# Reshaping a minibinder against 4-hydroxybenzoyl-CoA thioesterase

A phenylalanine at the end of a β-strand was the landmark of this site on 4-hydroxybenzoyl-CoA thioesterase from Pseudomonadota, offering a broad aromatic surface to an 80-residue minibinder. All structures and binding effects described here were predicted by computer, and none was measured in a laboratory.

Target sequence: MTGTSPAGWHQFPVRVYFEDTDAQGVVYYANYLRFMERGRTEWLRSHGVEQDQLLAAHGLCFSVTAADLRFHQPARFNDELLVRTRLVGRERVRFSLDQQVCRAGDGVLLASARCEAACLEAANFRPRRIPPGILPDILTGTDRHG

Starting binder: DLKNMLRFIIKAQIKLGNKLLLRITMPRTDKKEEIKKEFADFIEKNPSVFIGMKGDDEDLKFKIKKIKIINADEPEDDDQ

Predicted starting complex, target first:
């Protein structure tokens, strides 16, 4: 309840289970994509965007079209992770996110990503404007919590 | 120019299926091809990690345009 995130970062906790790991108890690199997707989903939810409602009410979806991933250290079975997400750029059709996966116990950065996403009409994947008011302003170190 | 690149990427994703550009920087490894295959296989089986909707696998045709694996201890030439 009283979790404190770095300025402007959303945090989502993930526990590593055996199903996430290889025979040596190390998380498969590609499974970080699942953790990061959950982080993006919960980040959207924290801004009032339910993706099933975005689809049902507006016929829209957000899809990642480019990602730059960096891996530093492996996660292992039973690690408690924090998936961090923040908006770093916003245009008419596209937006960019930074994501981090950190180990909660010692704060070590395990992986990071820069993702670029597009707002698409779900029926035909045509680009569409991001609906106004559904994503936060780009933060400059000042919170707009007024 | 940038506007044309954006339109091209989105159109190609829609017309040729969803396409992904993926750059991956790793700690030093001599298993780059094994890791590349792991990501390719995983994303083909789990397109929802990038596409923000659910559907049959055939409806969500997904083409990985490029995966580039970079060792973190290599000289940086243009990571920007």
């Amino acid at each position: 309840m009283t979790g404190t995130s770095p300025a402007g970062w959303h945090q989502f906790p993930v526990r590593v289970y055996f199903e996430d790991t290889d025979a040596q108890g190390v998380v498969y690199y590609a499974n970080y994509l699942r953790f990061m997707e959950r982080g993006r989903t919960e980040w959207l939810r924290s801004h009032g965007v339910e993706q099933d409602q975005l689809l049902a009410a507006h016929g829209l979806c957000f899809s990642v079209t480019a990602a730059d991933l960096r891996f530093h250290q492996p996660a292992r079975f039973n690690d408690e992770l924090l998936v961090r997400t923040r908006l770093v750029g916003r245009e008419r059709v596209r937006f960019s996110l930074d994501q981090q996966v950190c180990r909660a116990g010692d704060g070590v950065l395990l992986a990071s990503a820069r993702c670029e996403a597009a707002c698409l009409e779900a029926a035909n994947f045509r680009p569409r404007r991001i609906p106004p008011g559904i994503l936060p302003d780009i933060l400059t170190g000042t919170d707009r919590h007024g | 120019d940038l506007k044309n690149m954006l339109r091209f990427i989105i159109k190609a994703q829609i017309k040729l299926g969803n396409k992904l550009l993926l750059r991956i920087t790793m700690p030093r490894t001599d298993k780059k091809e094994e890791i590349k295959k792991e990501f390719a296989d995983f994303i083909e089986k789990n397109p929802s990690v990038f596409i923000g909707m659910k559907g049959d696998d055939e409806d969500l045709k997904f083409k990985i345009k490029k995966i580039k694996i970079i060792n973190a201890d290599e000289p940086e030439d243009d990571d920007q």

That phenylalanine was target F71. In the starting model, the binder's second strand paired with target residues T65 to F71, its helix lay across target Y29, A30 and L33, and the following loop ran beside target F62 to V64. Each variant was made from, and compared with, the best design so far, called the parent sequence. Residues belong to the binder unless marked as the target's.

## 1. M26K and N46Q

Swapping in M26K and N46Q sharply decreased predicted affinity. On the second strand, M26 had rested against target Y29 and F71, whereas lysine found no stable partner. The binder shifted, and L21 lost its backbone hydrogen bonds. Loop position 46 only grazed target R34 either way, so replacing a nonpolar contact with a charge was the likelier cause.

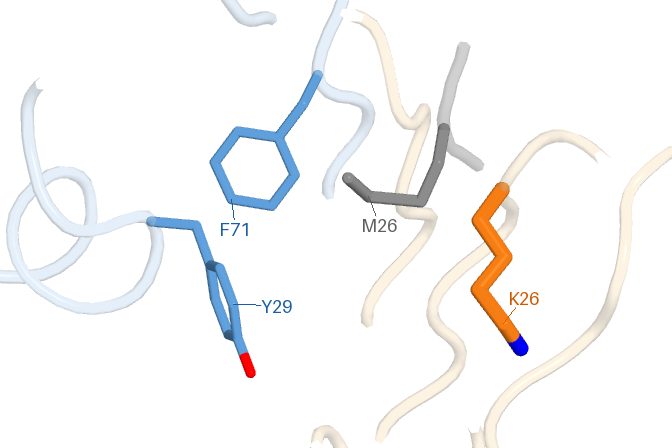
M26K beside target Y29 and F71, with the old side chain in gray, the new one in orange and target residues in blue. These views use one predicted model apiece and draw its polar contacts as dashes; the text counts only contacts that most of the models share.

## 2. E38R

The helix swap E38R left predicted affinity about the same. Glutamate had accepted hydrogen bonds from the backbone of target Y29 and A30. Arginine gave these up but still lay against target Y28, suggesting that the bonds brought little net benefit.

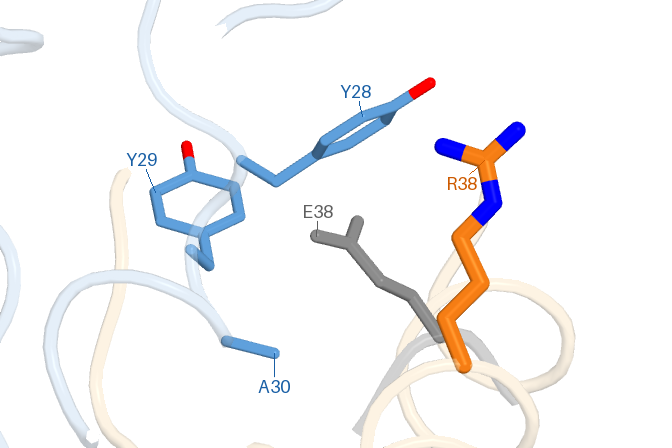
E38R with target Y28, Y29 and A30.

## 3. L2E and A12D

With L2E and A12D, predicted affinity increased, and this variant became the parent sequence. Loop residue L2 had lacked a lasting contact, but glutamate formed a salt bridge with target R114. Position 12, on the first strand, had no steady partner before or after. The charge pair plausibly helped, although the swaps were not separated and new packing also appeared elsewhere.

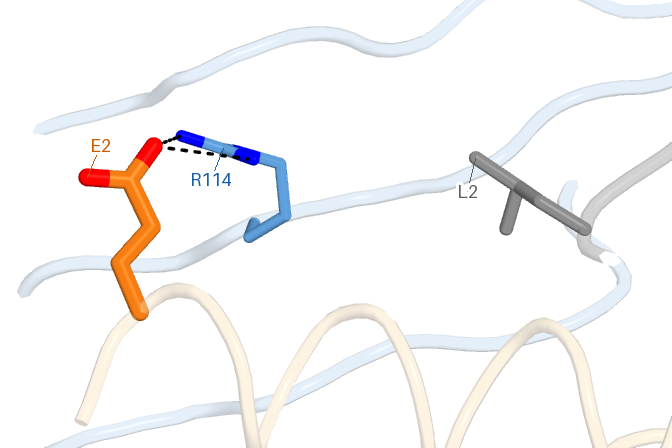
L2E near target R114, with the old binder overlaid on the new pose.

## 4. M5N, F50S and M53W

Together, M5N, F50S and M53W caused a large decrease in predicted affinity. In the loop, serine kept backbone bonding to target V64 but lost the packing of F50 against target L33 and V64. Tryptophan retained target F125 while losing target C61 and A122, and N5 on the first strand let go of target D68. Any of these packing losses could have contributed.

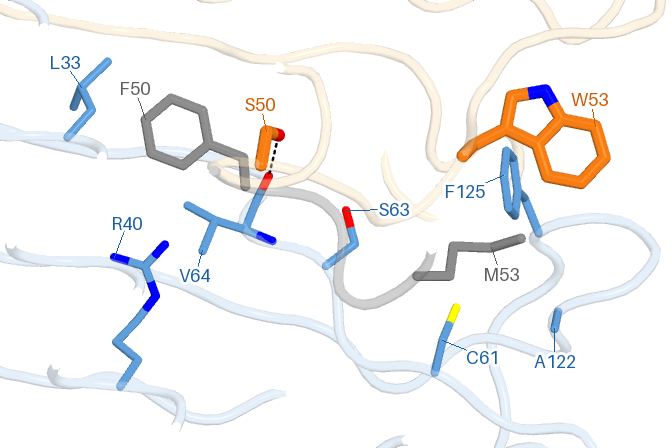
F50S and M53W among target L33, C61, V64, A122 and F125.

## 5. R23Y, F50E and F62I

Predicted affinity decreased steeply with R23Y, F50E and F62I. Tyrosine preserved the strand contacts of R23, and the binder's own F62 had only brushed the target. The clearest change was again at position 50, where glutamate lost both the nonpolar packing and the backbone pairing with target V64. A carboxylate is costly to remove from water and probably suited this greasy patch poorly.

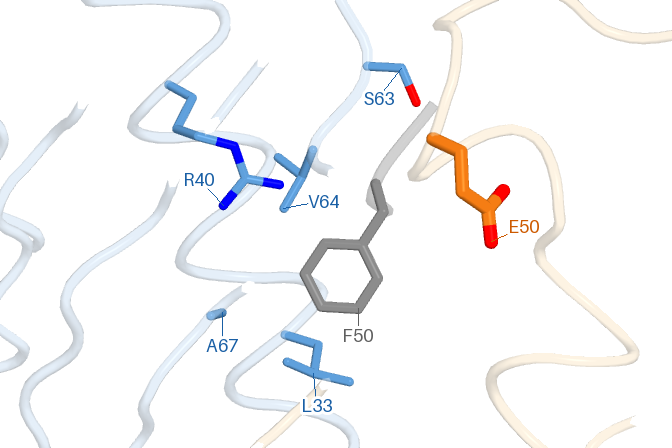
F50E with target L33, R40, S63, V64 and A67.

## 6. D12A, F39L and M53K

Combining D12A, F39L and M53K increased predicted affinity, and all three were carried forward. K53 stayed against target A122 and F125 and added a hydrogen bond to the backbone of target A122, as lysine's long hydrocarbon stem and polar tip allow. On the helix, the smaller L39 kept target Y29 and A30 but no longer reached target L33 or F71. The restored A12 made no stable contact. No swap could be credited alone.

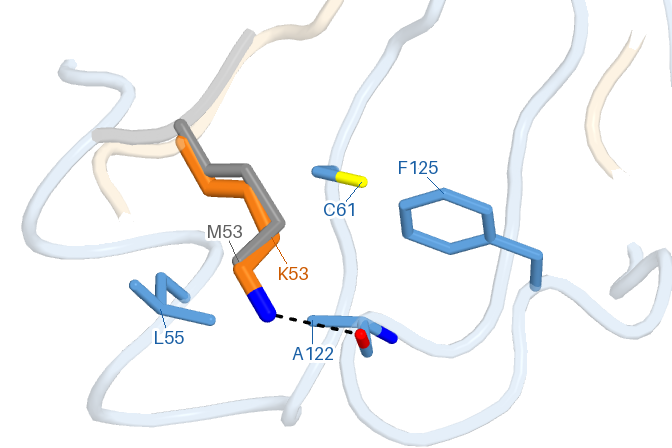
M53K beside target L55, C61, A122 and F125.

## 7. F42M

On its own, F42M decreased predicted affinity. Methionine met the same target residues from the helix as phenylalanine had: A30, L33 and R34. The partners therefore did not explain the loss, though a flat, rigid ring may have covered them better than a flexible chain.

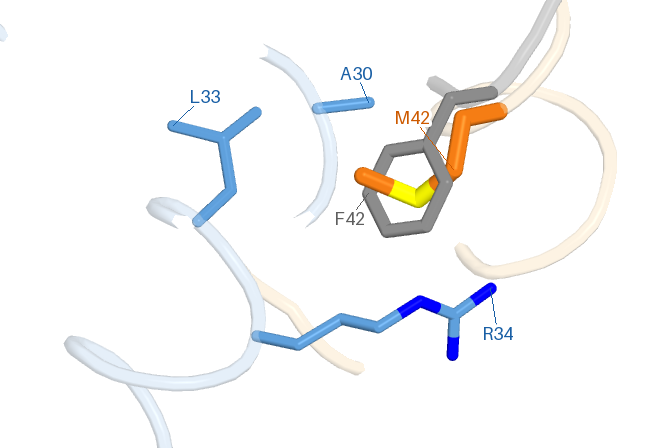
F42M against target A30, L33 and R34.

## 8. L21T and M26F

The second-strand swaps L21T and M26F made little difference to predicted affinity. Threonine maintained the backbone bonds to target T65 and A67, while F26 held target F71 but lost target Y29. Set beside the lysine in variant 1, this suggested that position 26 could change shape if it remained hydrophobic.

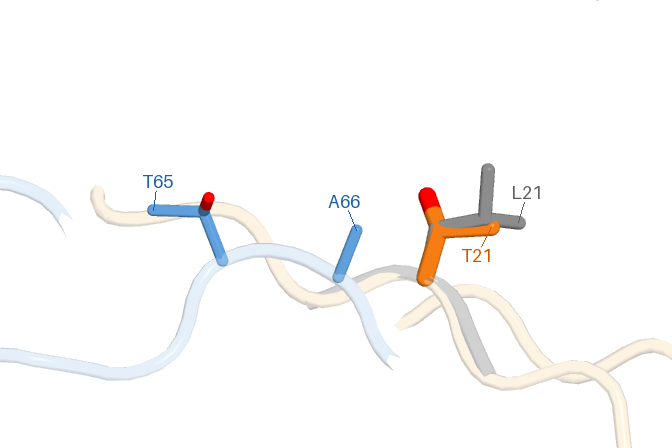
L21T alongside target T65 and A66.

## 9. K19M, L39H and N46D

A large decrease in predicted affinity followed K19M, L39H and N46D. Histidine still touched target Y29 and A30, and positions 19 and 46 remained marginal, but I14 and L16 lost their hold on target F125. A polar ring at a nonpolar contact may have been unfavorable, although the local contacts identified no clear cause.

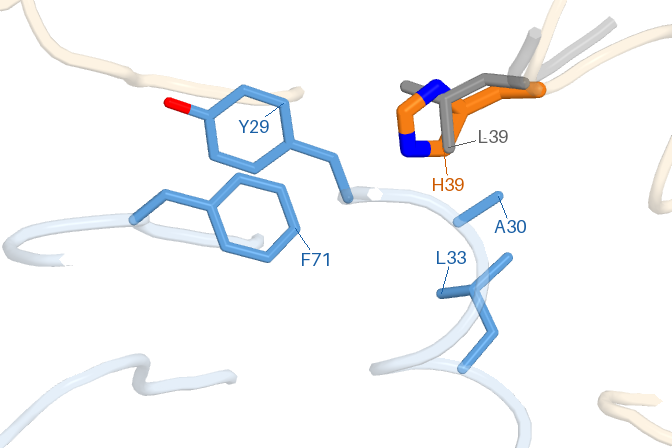
L39H near target Y29, A30, L33 and F71.

## 10. L21Y

Predicted affinity decreased with the single swap L21Y. Backbone pairing with target T65 and A67 survived, but other contacts rearranged: the first strand gained target R114 and E116, while I14 left target F125 and L20 left target V64. Since threonine had been tolerated, the bulky ring may have altered how the binder sat.

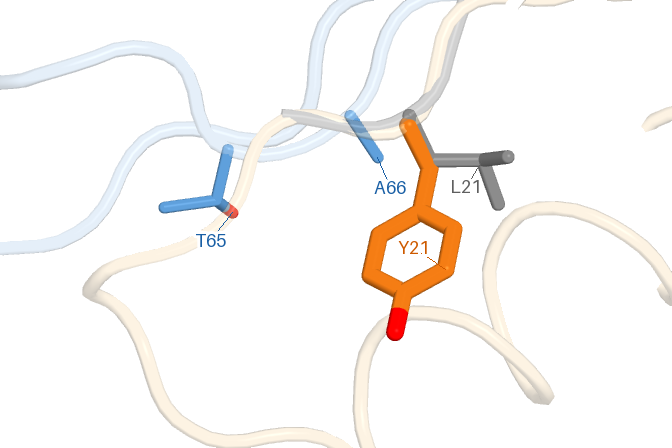
L21Y alongside target T65 and A66.

## 11. I14R

I14R, on the first strand, increased predicted affinity and gave the next parent sequence. Like isoleucine, arginine leaned on target F125, but it also hydrogen-bonded to target S63. Elsewhere, N46 gained a bond to target R34, the F50 backbone bonded to target S63 and I51 met target C61, while K53 lost its bond to target A122. The benefit may have come from this wider adjustment as much as from arginine's own bond.

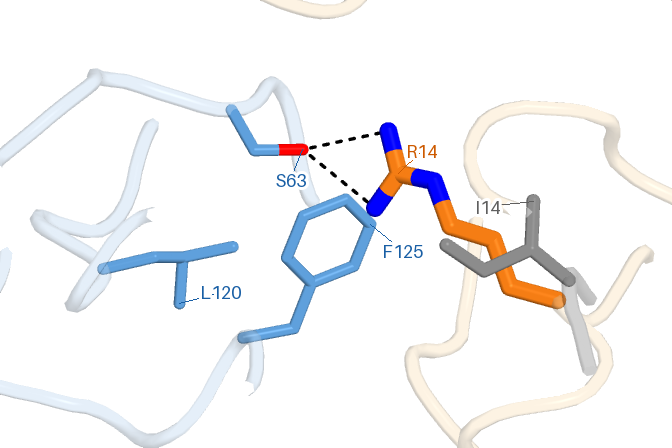
I14R with target S63, L120 and F125.

## 12. L21H and G52A

Pairing L21H with G52A greatly decreased predicted affinity. Both positions kept their backbone bonds, yet R14 lost target S63, and E2 lost its salt bridge, which in the parent sequence was to target R70. A ring at position 21 may again have been awkward, or the loop may have needed glycine's conformational freedom.

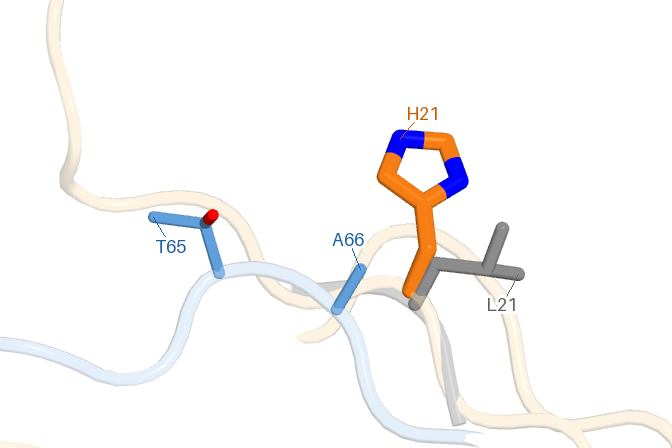
L21H alongside target T65 and A66.

## 13. T25E and I51M

Predicted affinity was essentially unchanged by T25E and I51M. On the second strand, glutamate kept the backbone pairing and added a salt bridge to target R70. In the loop, methionine added target L120 to isoleucine's partners. The costs of dehydrating a charge and ordering flexible side chains may have offset these gains, and neither swap was kept.

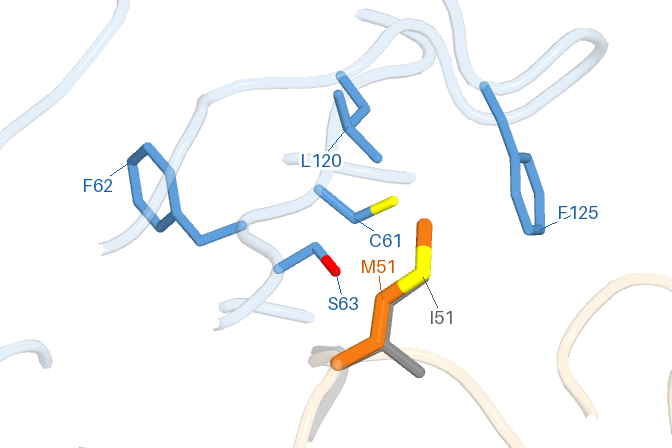
I51M among target C61, F62, S63, L120 and F125.

## 14. E38L and L39F

With E38L and L39F in the helix, predicted affinity held roughly level. Phenylalanine extended the contact at position 39 from target A30 to target Y29, L33 and F71. Meanwhile, L38 lost target Y28 and glutamate's hydrogen bonds. The effects could have cancelled, or both could have been small.

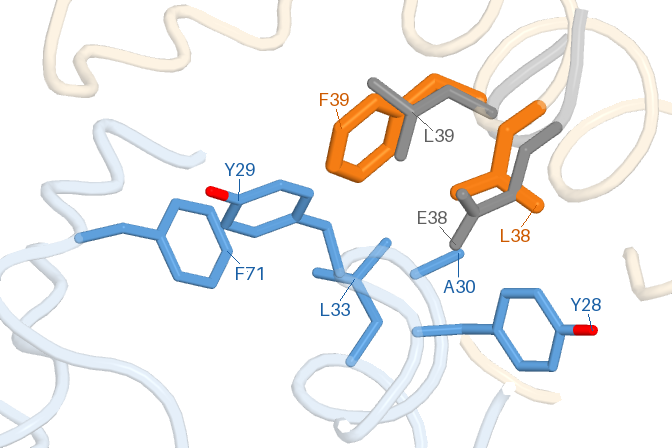
E38L and L39F facing target Y28, Y29, A30, L33 and F71.

## 15. K19L and I35M

K19L and I35M decreased predicted affinity by a wide margin. Strand position 19 remained at the fringe of the interface, and helix position 35 still met target Y29, so the direct contacts explained little. Farther away, E2 lost its salt bridge and R14 its bond to target S63, hinting at a broader disturbance.

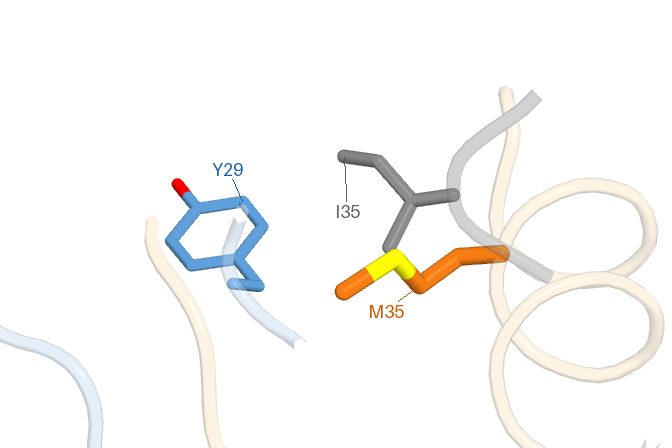
I35M beside target Y29.

## 16. R14N, K19Q and I51L

The swaps R14N, K19Q and I51L produced no appreciable change in predicted affinity. The shorter N14 lost arginine's contacts with target S63 and F125, and Q19 stayed peripheral. L51 kept target F125, lost target C61 and bonded through its backbone to target S63, while K53 regained its bond to target A122. These bonds may have compensated; arginine at position 14 was apparently not indispensable.

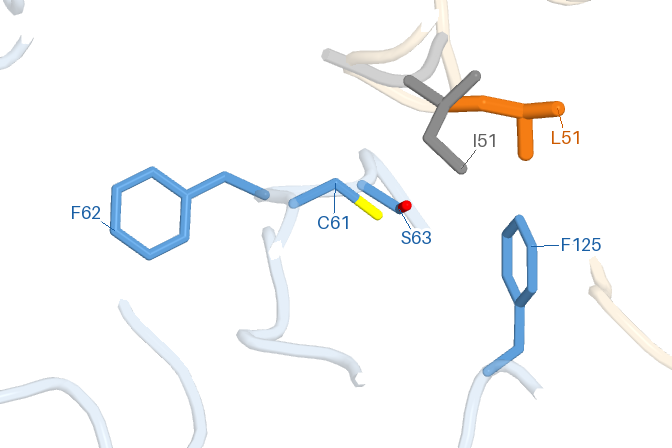
I51L with target C61, F62, S63 and F125.

## 17. K19Q, I24S and I35L

Predicted affinity decreased sharply with K19Q, I24S and I35L. On the second strand, I24 had nestled against target L69 and F71. Serine held neither, and the binder adopted a different pose, in which L35 touched target Y29 and F71 and Q19 had no lasting partner. Because K19Q had been tolerated in variant 16, the lost hydrophobic contact at position 24 seemed the likeliest cause, though I35L could have contributed.

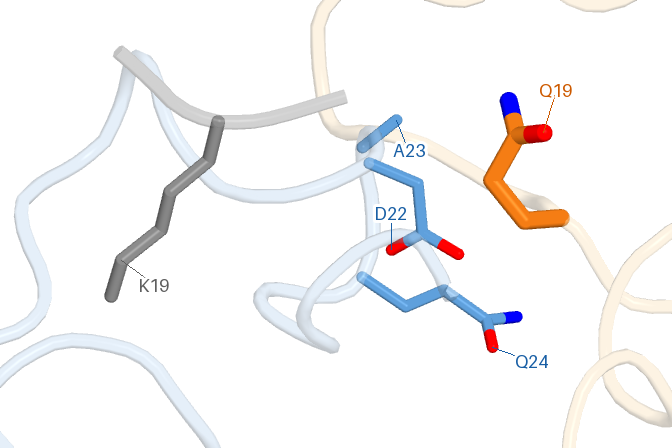
K19Q near target D22, A23 and Q24, with the old binder overlaid on the new pose.

## 18. N18I, L22M and T25Y

N18I, L22M and T25Y, all on the second strand, decreased predicted affinity. Isoleucine touched target L120 and F125 but could not reproduce asparagine's hydrogen bond to the backbone of target F125. M22 traded target A67 for target L33 and L69, and Y25 kept threonine's contacts. R14 also lost its bond to target S63, so missing polar contacts may have outweighed the new packing.

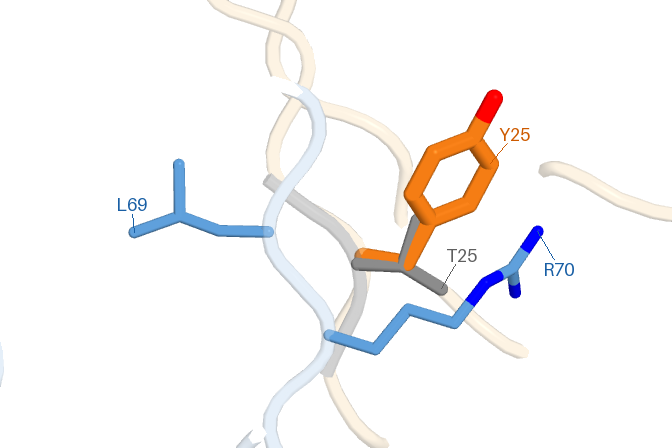
T25Y beside target L69 and R70.

## The final design

Variant 11 was the best overall. It carried L2E, I14R, F39L and M53K, with a confidently modelled interface and a large increase in predicted affinity over the start.

Final binder: DEKNMLRFIIKAQRKLGNKLLLRITMPRTDKKEEIKKELADFIEKNPSVFIGKKGDDEDLKFKIKKIKIINADEPEDDDQ

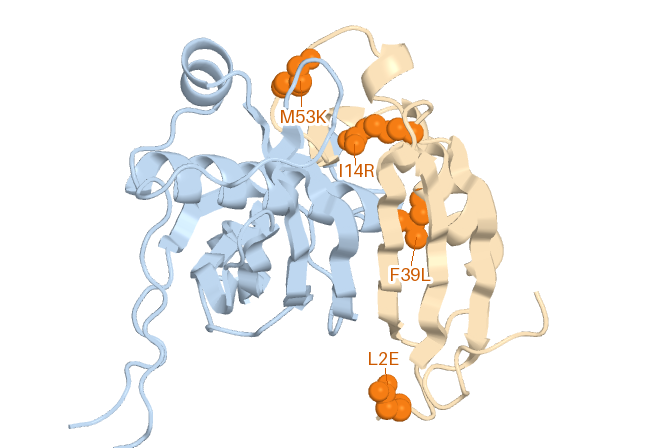
The final complex, with the target in pale blue, the binder in pale orange and side chains that differ from the start as orange spheres.

## What this target wants from a binder

The predictions favored backbone pairing with the target's F62 to F71 stretch, through strand positions 21, 23 and 25 and loop positions 50 and 52. Hydrophobic side chains supported it: I24 and a nonpolar residue at 26 against target F71, I35 against target Y29, leucine or phenylalanine at 39, F42 over target A30 and L33, and F50 on target V64. Around this core, the favored design placed an acid at position 2 near a target arginine, asparagine at 18 by target F125, and long side chains with polar tips at 14 and 53.

Single swaps argued against methionine at 42 and tyrosine at 21. Combined swaps argued, less directly, against polar or charged residues at 24, 26, 39 and 50, and for caution in replacing I35 or G52 or making position 19 hydrophobic. Extra contacts alone did not reliably increase predicted affinity; the increases came when new polar contacts joined an intact strand pairing and a largely preserved hydrophobic core.